# Designing a nanobody against a Hymenobacter addiction module protein

Target, an addiction module protein from Hymenobacter: MIYDTLTPDQLMGLTSEEIRAIIRKIGQRINQLHDQAQAILPTEEREKLSAEWRSIVQVRKTLYDRLYELGEDAFLAQAA

Starting nanobody, numbered sequentially along the chain: EVQLVESGGGLVQAGGSLRLSCVASGIPLSLNIMAWYRQPPGNERDWVATIVGDSTYYADSVKGRFTVSRDNAKNTLYLQMNSLEPEDTATYYCWDFDSDIWGQGTLVTVSS

Predicted structure:
Amino acid sequence: MIYDTLTPDQLMGLTSEEIRAIIRKIGQRINQLHDQAQAILPTEEREKLSAEWRSIVQVRKTLYDRLYELGEDAFLAQAA
Amino acid sequence: EVQLVESGGGLVQAGGSLRLSCVASGIPLSLNIMAWYRQPPGNERDWVATIVGDSTYYADSVKGRFTVSRDNAKNTLYLQMNSLEPEDTATYYCWDFDSDIWGQGTLVTVSS
């Protein structure tokens, strides 16, 4: 997934639906990282998970801020 | 299985306070984007507040009166509602953005 870095141009080009989809994928990855962090891992592997965690948390906040700028309809659940 | 269960609603006089709770299971609440919505009688659901990590966001109508927070040890989302007005009367729902799961709701009635 290419959500570790978002340029301002990339961010401005996303629709609210695309932003929600990316945030959902980040949420799924965060859950995977949480589960992986429960395992016994070599130090280097654990450091890779930490670096990814820090990066995607920041990306998620940036995406959510953009969603908030686009308005309240971005928070409404769509019909499943 | 993801479940969200709201509680803490009730009847309160205008100017009063209530604290709503939303207990989550099947998700790591601390890691997810969580929100409160409300549905006034006969109306559509309105966004109230969202929490993303340590950042909180509020609808203009509730800013300064409502506070969203979470307790990661209890996997619980809270909505502290102060200075309640009759217009705050609604069924309040918690919602997990990532899973798109809603709670069953808790009714808040504010009498004048």

All structures and outcomes here are model predictions, untested by experiment.

## 1. Leu31Ile + Asn32Arg

Problem: These mutations alter the binder's CDR1 and come with Asp98Pro in CDR3. The starting design, our baseline, has no reliable pose, so its contacts are unknown. How does predicted binding shift, if at all?

Solution: Downward. The variant has no reliable pose either, so contacts cannot explain why.

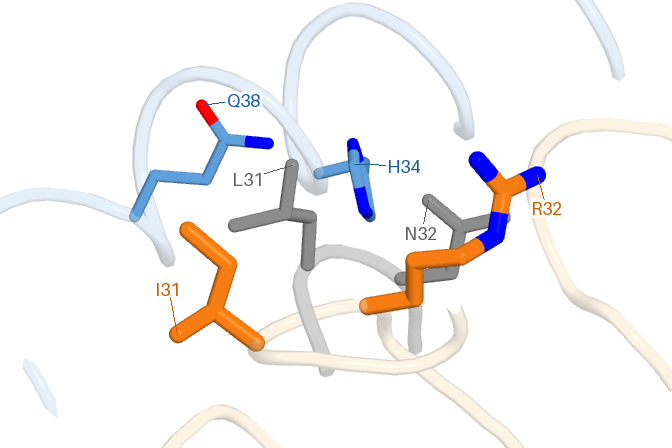
Leu31Ile + Asn32Arg near target His34 and Gln38, with old side chains gray, new ones orange and target residues blue. Dashes in these pictures mark polar contacts in a single prediction; a bond that most other predictions lack is treated as absent in the text.

## 2. Asp98Glu + Asp100Glu

Problem: Two CDR3 acids with unknown partners grow longer. Is predicted binding better, or not?

Solution: It is worse. The charge is unchanged, and the placement remains uncertain.

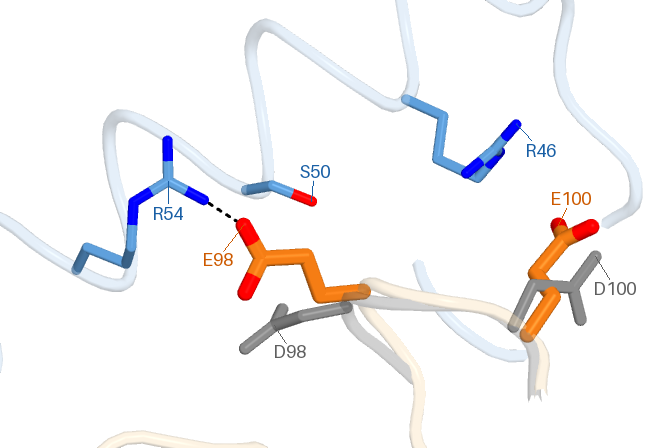
Asp98Glu + Asp100Glu with target Arg46, Ser50 and Arg54.

## 3. Val52Ile + Asp100Tyr

Problem: A CDR2 valine grows and a CDR3 acid turns aromatic, neither having known contacts. Does this strengthen, weaken or preserve modelled binding?

Solution: Weakens, by this estimate. No credible interface emerges to interpret.

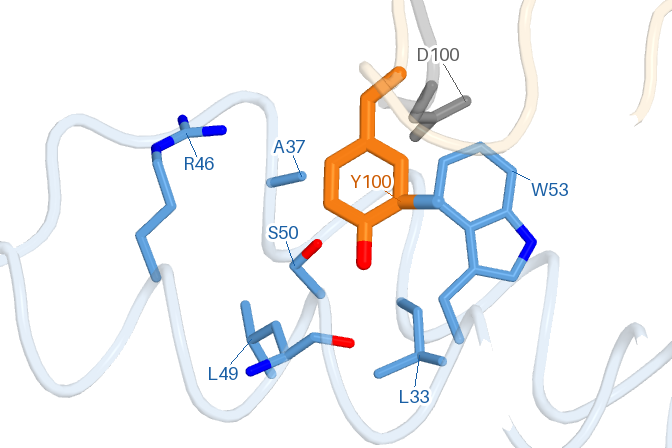
Asp100Tyr with target Arg46, Leu49 and Trp53.

## 4. Val52Ala + Tyr57Met

Problem: In the unplaced baseline, CDR2 gives up a branched side chain and a ring. Which direction does predicted binding move?

Solution: Downward, again without a dependable pose to explain it.

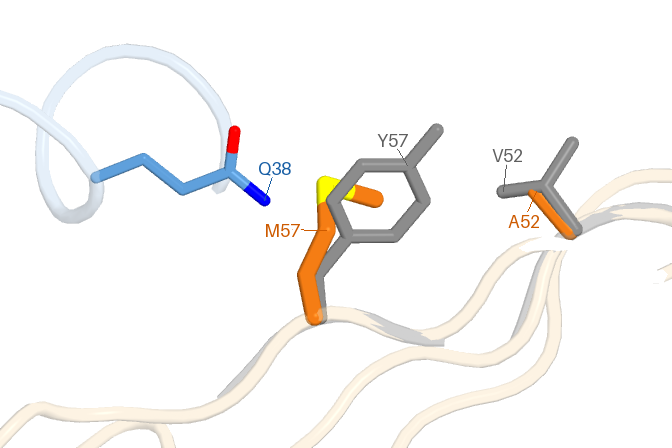
Val52Ala + Tyr57Met with target Gln38.

## 5. Pro28Ile + Phe97Ile + Ser99Ile

Problem: Isoleucine enters CDR1 and CDR3 at positions with no established partners. Is this predicted to enhance affinity, reduce it or be neutral?

Solution: Affinity-reducing, in the model. The docking stays unresolved, and the baseline stands.

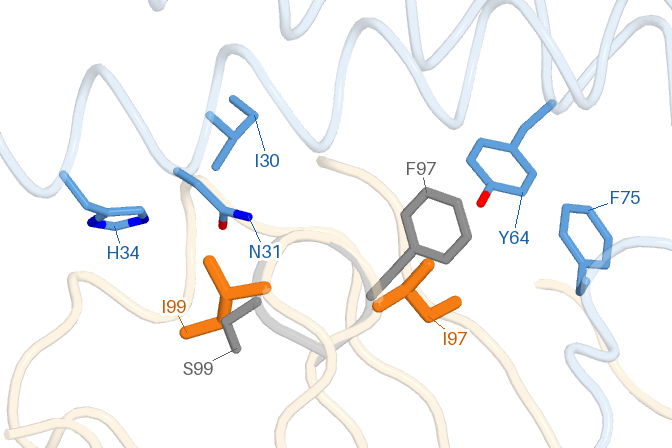
Phe97Ile + Ser99Ile with target Asn31, Tyr64 and Phe75.

## 6. Ile33Ser + Phe97Glu + Asp100Glu

Problem: CDR1 and CDR3 each trade a hydrophobic residue for a polar one, and an acid lengthens. Their earlier contacts are unknown. How does predicted binding shift?

Solution: Upward, and this becomes the baseline. A credible pose appears on the target's helices. Ser33 and Glu97 hydrogen-bond to target Tyr64, Glu97 also bonds to target Gln78, and Glu100 grazes target Arg24. Polar groups plausibly suit these partners, though no mutation is isolated.

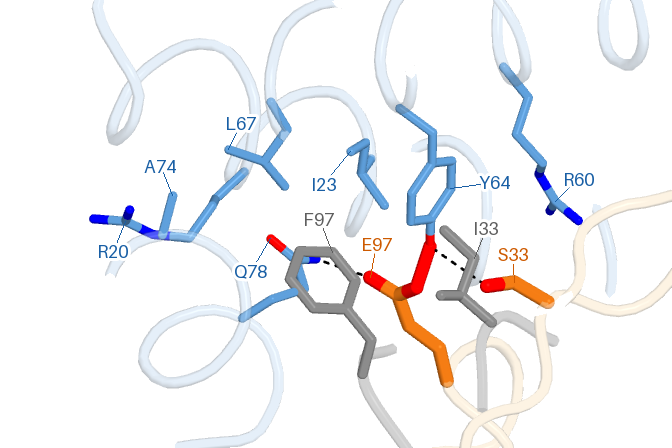
Ile33Ser + Phe97Glu with target Arg60, Tyr64 and Gln78.

## 7. Leu31Gln + Val52Asn + Ser55Gln

Problem: Leu31 packs on target Trp53, and its backbone bonds to target Arg60. Val52 rests against target Arg60 and Tyr64, while Ser55 brushes target Lys61. Is predicted binding better with three amides?

Solution: No, it is far worse, and the pose becomes unreliable. Amides may be poor substitutes for hydrophobic packing.

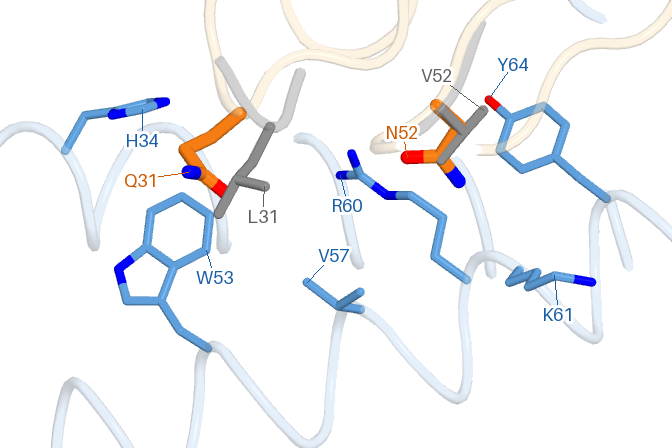
Leu31Gln + Val52Asn with target Trp53, Arg60 and Tyr64.

## 8. Ser33Ile + Thr50Arg + Ser55Tyr

Problem: Ser33 bonds to target Tyr64, CDR2's Thr50 packs against target Tyr64 and Phe75, and Ser55 skims target Lys61. Does enlarging all three strengthen, weaken or preserve modelled binding?

Solution: Weakens it greatly, by this estimate. No trustworthy pose survives, perhaps because of crowding around target Tyr64.

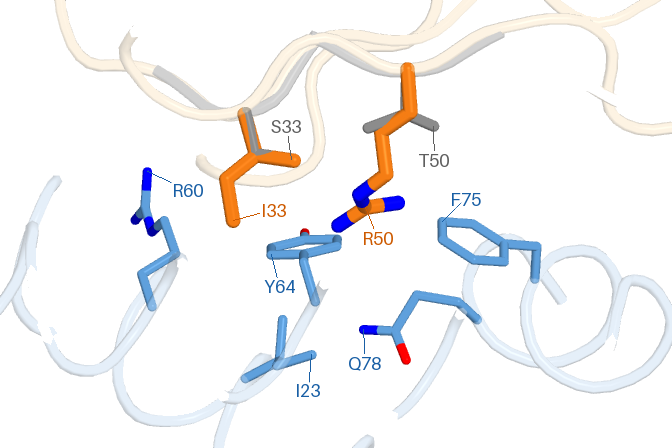
Ser33Ile + Thr50Arg with target Tyr64 and Phe75.

## 9. Ser55Glu + Tyr57Val

Problem: Ser55 lies at the edge of target Lys61. Tyr57 packs with target Tyr64, Tyr68 and Phe75 and hydrogen-bonds to target Asp65. Which way does predicted binding move?

Solution: Sharply downward, with no dependable pose. A likely reason is that valine offers neither a ring for the aromatic cluster nor a hydroxyl for the acid.

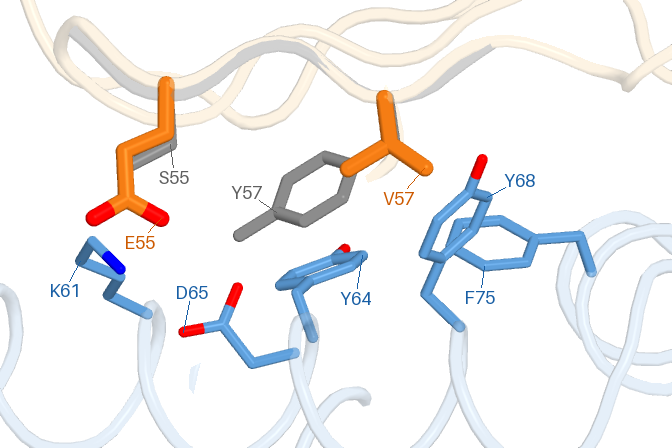
Ser55Glu + Tyr57Val with target Lys61, Tyr64, Asp65 and Tyr68.

## 10. Ser33Asn + Tyr57Arg + Glu97Ser

Problem: All three original residues touch target Tyr64. Tyr57 also bonds to target Asp65, and Glu97 to target Gln78. Is the predicted effect affinity-enhancing, reducing or neutral?

Solution: Strongly affinity-reducing in the model, which cannot place the variant confidently. Disturbing several partners of target Tyr64 together may be too much.

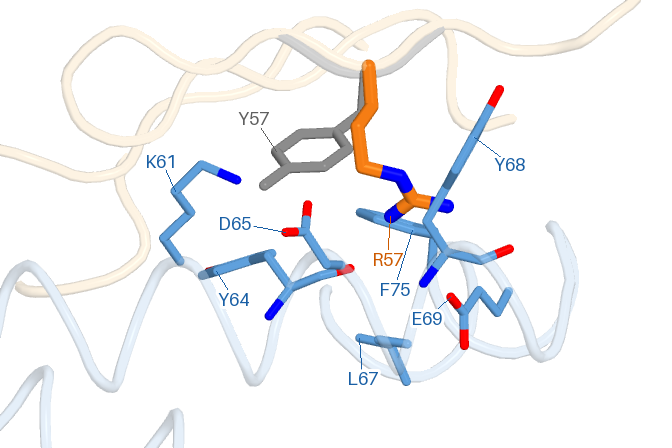
Tyr57Arg with target Tyr64, Asp65, Tyr68 and Phe75.

## 11. Asp98Ser

Problem: Asp98 packs on target Gly27, forms a salt bridge with target Arg60 and bonds through its backbone to target Asn31. How does predicted binding shift?

Solution: Far upward, giving a new baseline. Ser98 only grazes target Arg24, Gly27 and Gln28, but Glu97 gains salt bridges to target Arg20 and Arg24. Binder Leu31 picks up target His34, while Pro28, Tyr37 and Thr50 lose some packing. The benefit probably comes from the binder resettling, rather than from serine's own contacts.

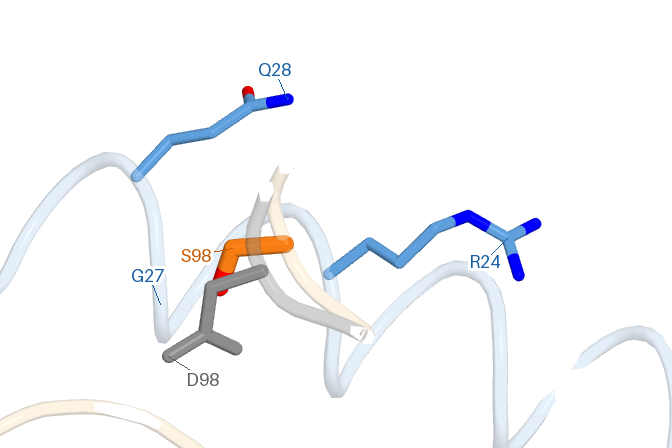
Asp98Ser with target Arg24, Gly27 and Gln28.

## 12. Glu97Tyr

Problem: Glu97 pairs with target Arg20 and Arg24. Is predicted binding better with tyrosine, or not?

Solution: It is much worse. Tyr97 packs on target Gln78, and the salt bridges vanish. Binder Thr50 regains target Phe75, while Trp102 loses target Ala77. This lone mutation suggests that a neutral ring cannot replace an acid beside these arginines.

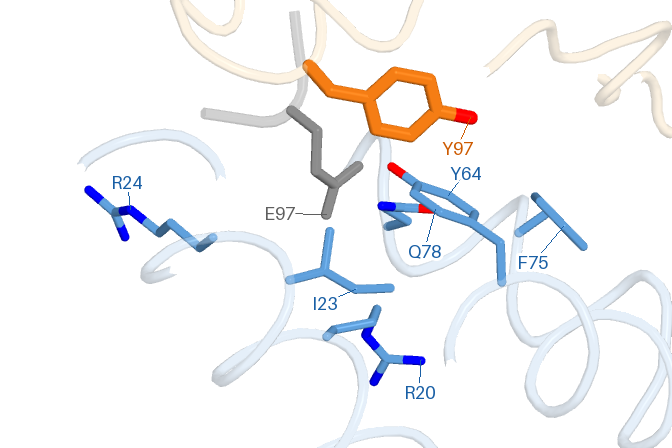
Glu97Tyr with target Arg20, Arg24 and Gln78.

## 13. Ser33Val + Val52Trp + Ser55Gln

Problem: Ser33 bonds to target Tyr64, Val52 sits against target Arg60 and Tyr64, and Ser55 now packs on target Lys61. Do these mutations strengthen, weaken or preserve modelled binding?

Solution: They weaken it severely, by this estimate, leaving the pose uncertain. The larger side chains may not fit against this helix.

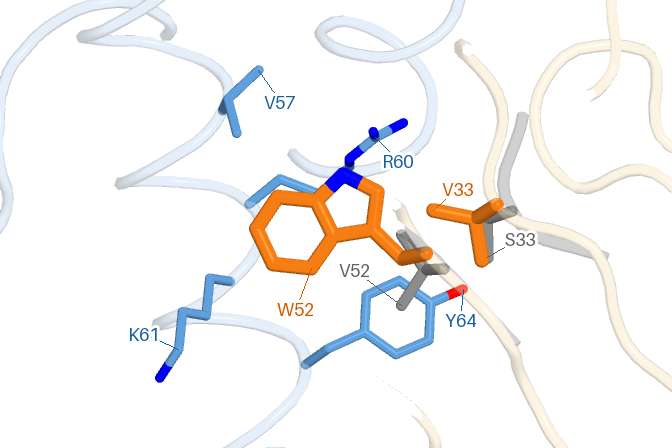
Ser33Val + Val52Trp with target Arg60, Lys61 and Tyr64.

## 14. Ser55Val + Tyr58Leu

Problem: In CDR2, Ser55 leans on target Lys61, and Tyr58's backbone hydrogen-bonds to target Tyr68. Which direction does predicted binding move?

Solution: Downward. Both replacements make only glancing contact with those partners. Losing a backbone bond through side-chain changes suggests that the loop has shifted.

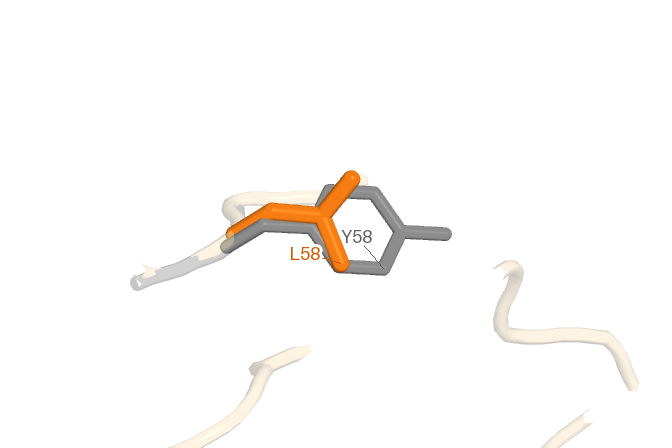
Tyr58Leu, with no target residue close enough to be drawn.

## 15. Pro28Asn + Asn32Lys

Problem: In CDR1, Pro28 brushes target Asn31 and Asn32 hydrogen-bonds to it. Is the predicted effect affinity-enhancing, reducing or neutral?

Solution: Roughly affinity-neutral in the model, so the baseline stays. Lys32 keeps the bond and Asn28 grazes target His34, which may explain why little changes.

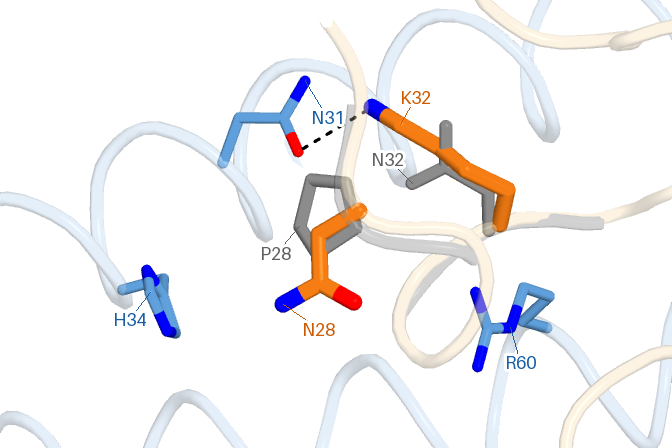
Pro28Asn + Asn32Lys with target Asn31, His34 and Arg60.

## 16. Ser33Leu + Tyr58Trp + Ser98Leu

Problem: Ser33 bonds to target Tyr64, Tyr58's backbone to target Tyr68, and Ser98 lightly touches the helix around target Gly27. How does predicted binding shift?

Solution: Downward. Trp58 keeps the backbone bond, Leu33 packs on target Arg60, and Leu98 on target Gly27 and Asn31. Packing grows at target Phe75 and Ala79, but position 33's hydrogen bond, Leu31's bond to target Arg60 and Glu97's bridge to target Arg20 disappear. The added packing apparently fails to compensate.

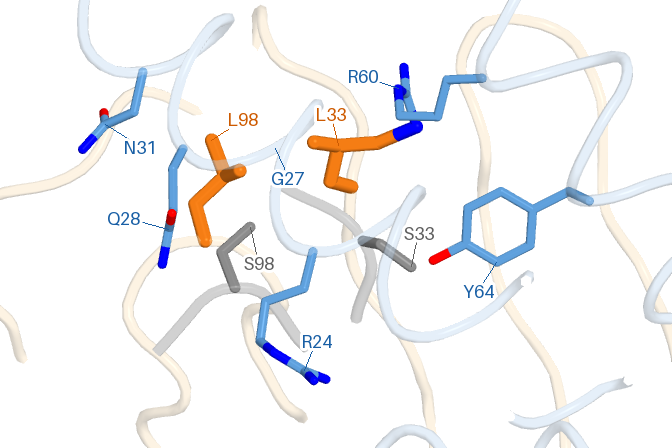
Ser33Leu + Ser98Leu with target Gly27, Asn31, Arg60 and Tyr64.

## 17. Ser33Gly + Ser98Asp

Problem: Ser33 packs against and bonds to target Tyr64, while Ser98 skims target Arg24, Gly27 and Gln28. Is predicted binding better, or not?

Solution: Better, yes, and this becomes the baseline. Gly33 scarcely meets target Tyr64, and Asp98 bonds to target Asn31. Binder Asn32 gains bonds to target Arg60 and the backbone of target Gly27, although Glu97's bridge to target Arg20 and some packing by Leu31 and Thr50 are lost. Glycine may let CDR1 settle differently. Since removing Asp98 helped earlier, its value seems to depend on its neighbours.

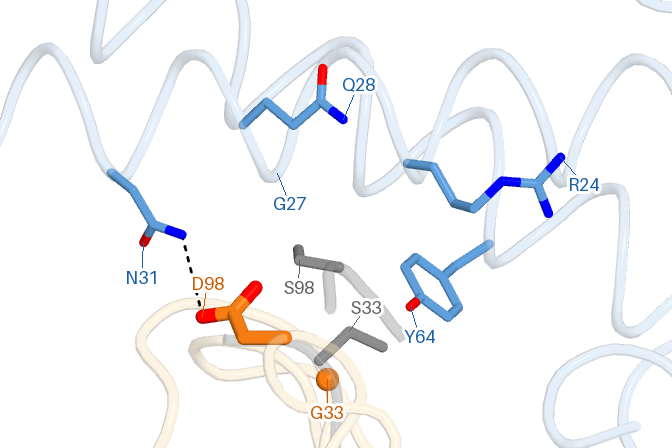
Ser33Gly + Ser98Asp with target Gly27, Asn31 and Tyr64.

## 18. Gly33Val + Asp98Asn

Problem: Gly33 just reaches target Tyr64, and Asp98 bonds to target Asn31. Does this pair strengthen, weaken or preserve modelled binding?

Solution: Weakens it greatly, by this estimate. Val33 packs on target Arg60 and Tyr64, Asn98 on target Gly27, and binder Leu31 regains target Trp53. Binder Asn32, however, loses its bonds to target Gly27 and Arg60. Valine may displace CDR1, though the lost charge could also matter.

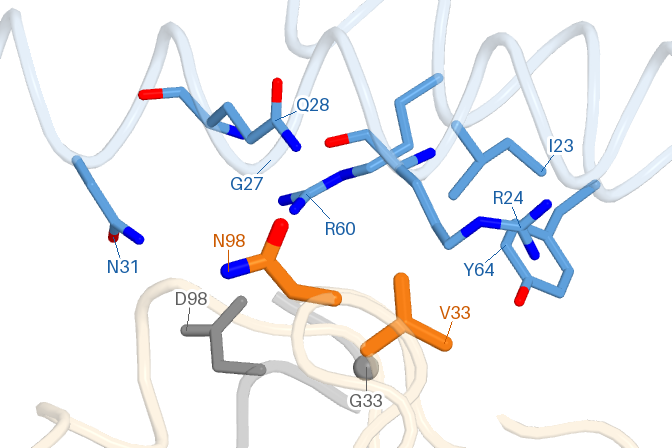
Gly33Val + Asp98Asn with target Gly27, Asn31, Arg60 and Tyr64.

## 19. Gly53Asn + Tyr57Lys

Problem: CDR2's Gly53 grazes target Arg60. Tyr57 nestles among target Tyr64, Tyr68 and Phe75 and bonds to target Asp65. Which way does predicted binding move?

Solution: Steeply downward, with no reliable pose. Lysine could pair with the acid but probably cannot replace the ring, and Gly53Asn may share the cost.

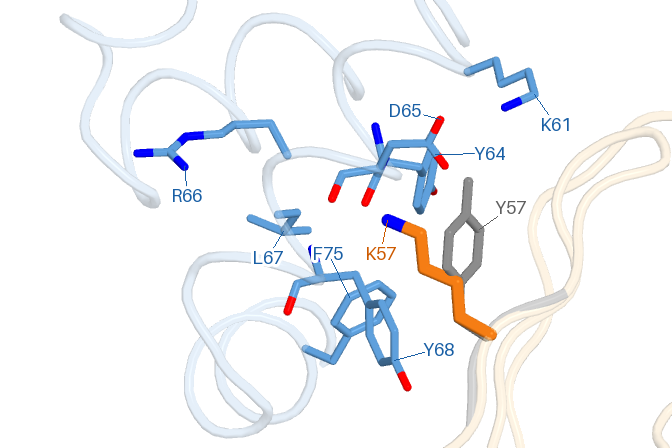
Tyr57Lys with target Tyr64, Asp65, Tyr68 and Phe75.

## What this target wants

The best design is variant 17, with a confidently modelled interface and far better predicted binding than the start. Its net mutations are Ile33Gly + Phe97Glu + Asp100Glu.

Final sequence: EVQLVESGGGLVQAGGSLRLSCVASGIPLSLNGMAWYRQPPGNERDWVATIVGDSTYYADSVKGRFTVSRDNAKNTLYLQMNSLEPEDTATYYCWDEDSEIWGQGTLVTVSS

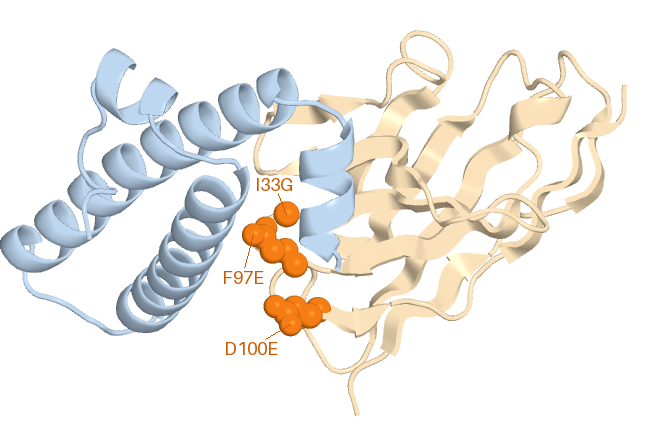
The final complex, with the target pale blue, the binder pale orange and side chains that differ from the start as orange spheres.

The predictions favor covering the target's aromatic patch of Tyr64, Tyr68 and Phe75 with binder Tyr57, whose hydroxyl also suits target Asp65. Compact Thr50 and Val52 flank it, and Tyr58's backbone bonds to target Tyr68. Binder Tyr37, Trp47, Trp95 and Trp102, never varied, extend the aromatic packing toward target Ala79.

They also favor an acid at binder position 97, the clearest isolated preference. Glu97 bridges target arginines in one pose and bonds to target Tyr64 in the final one. CDR1 does best with glycine or serine at 33, hydrophobic Leu31 against target Ile30 and His34, and polar Asn32 bonding to target Gly27 and Arg60. Position 98 takes serine or aspartate, depending on context.

The predictions argue against bulk at 33, 50 or 52, against removing the ring at 57, and against trading polar bonds for extra packing. Most of these warnings come from combined mutations, so they describe patterns rather than proven single-residue effects.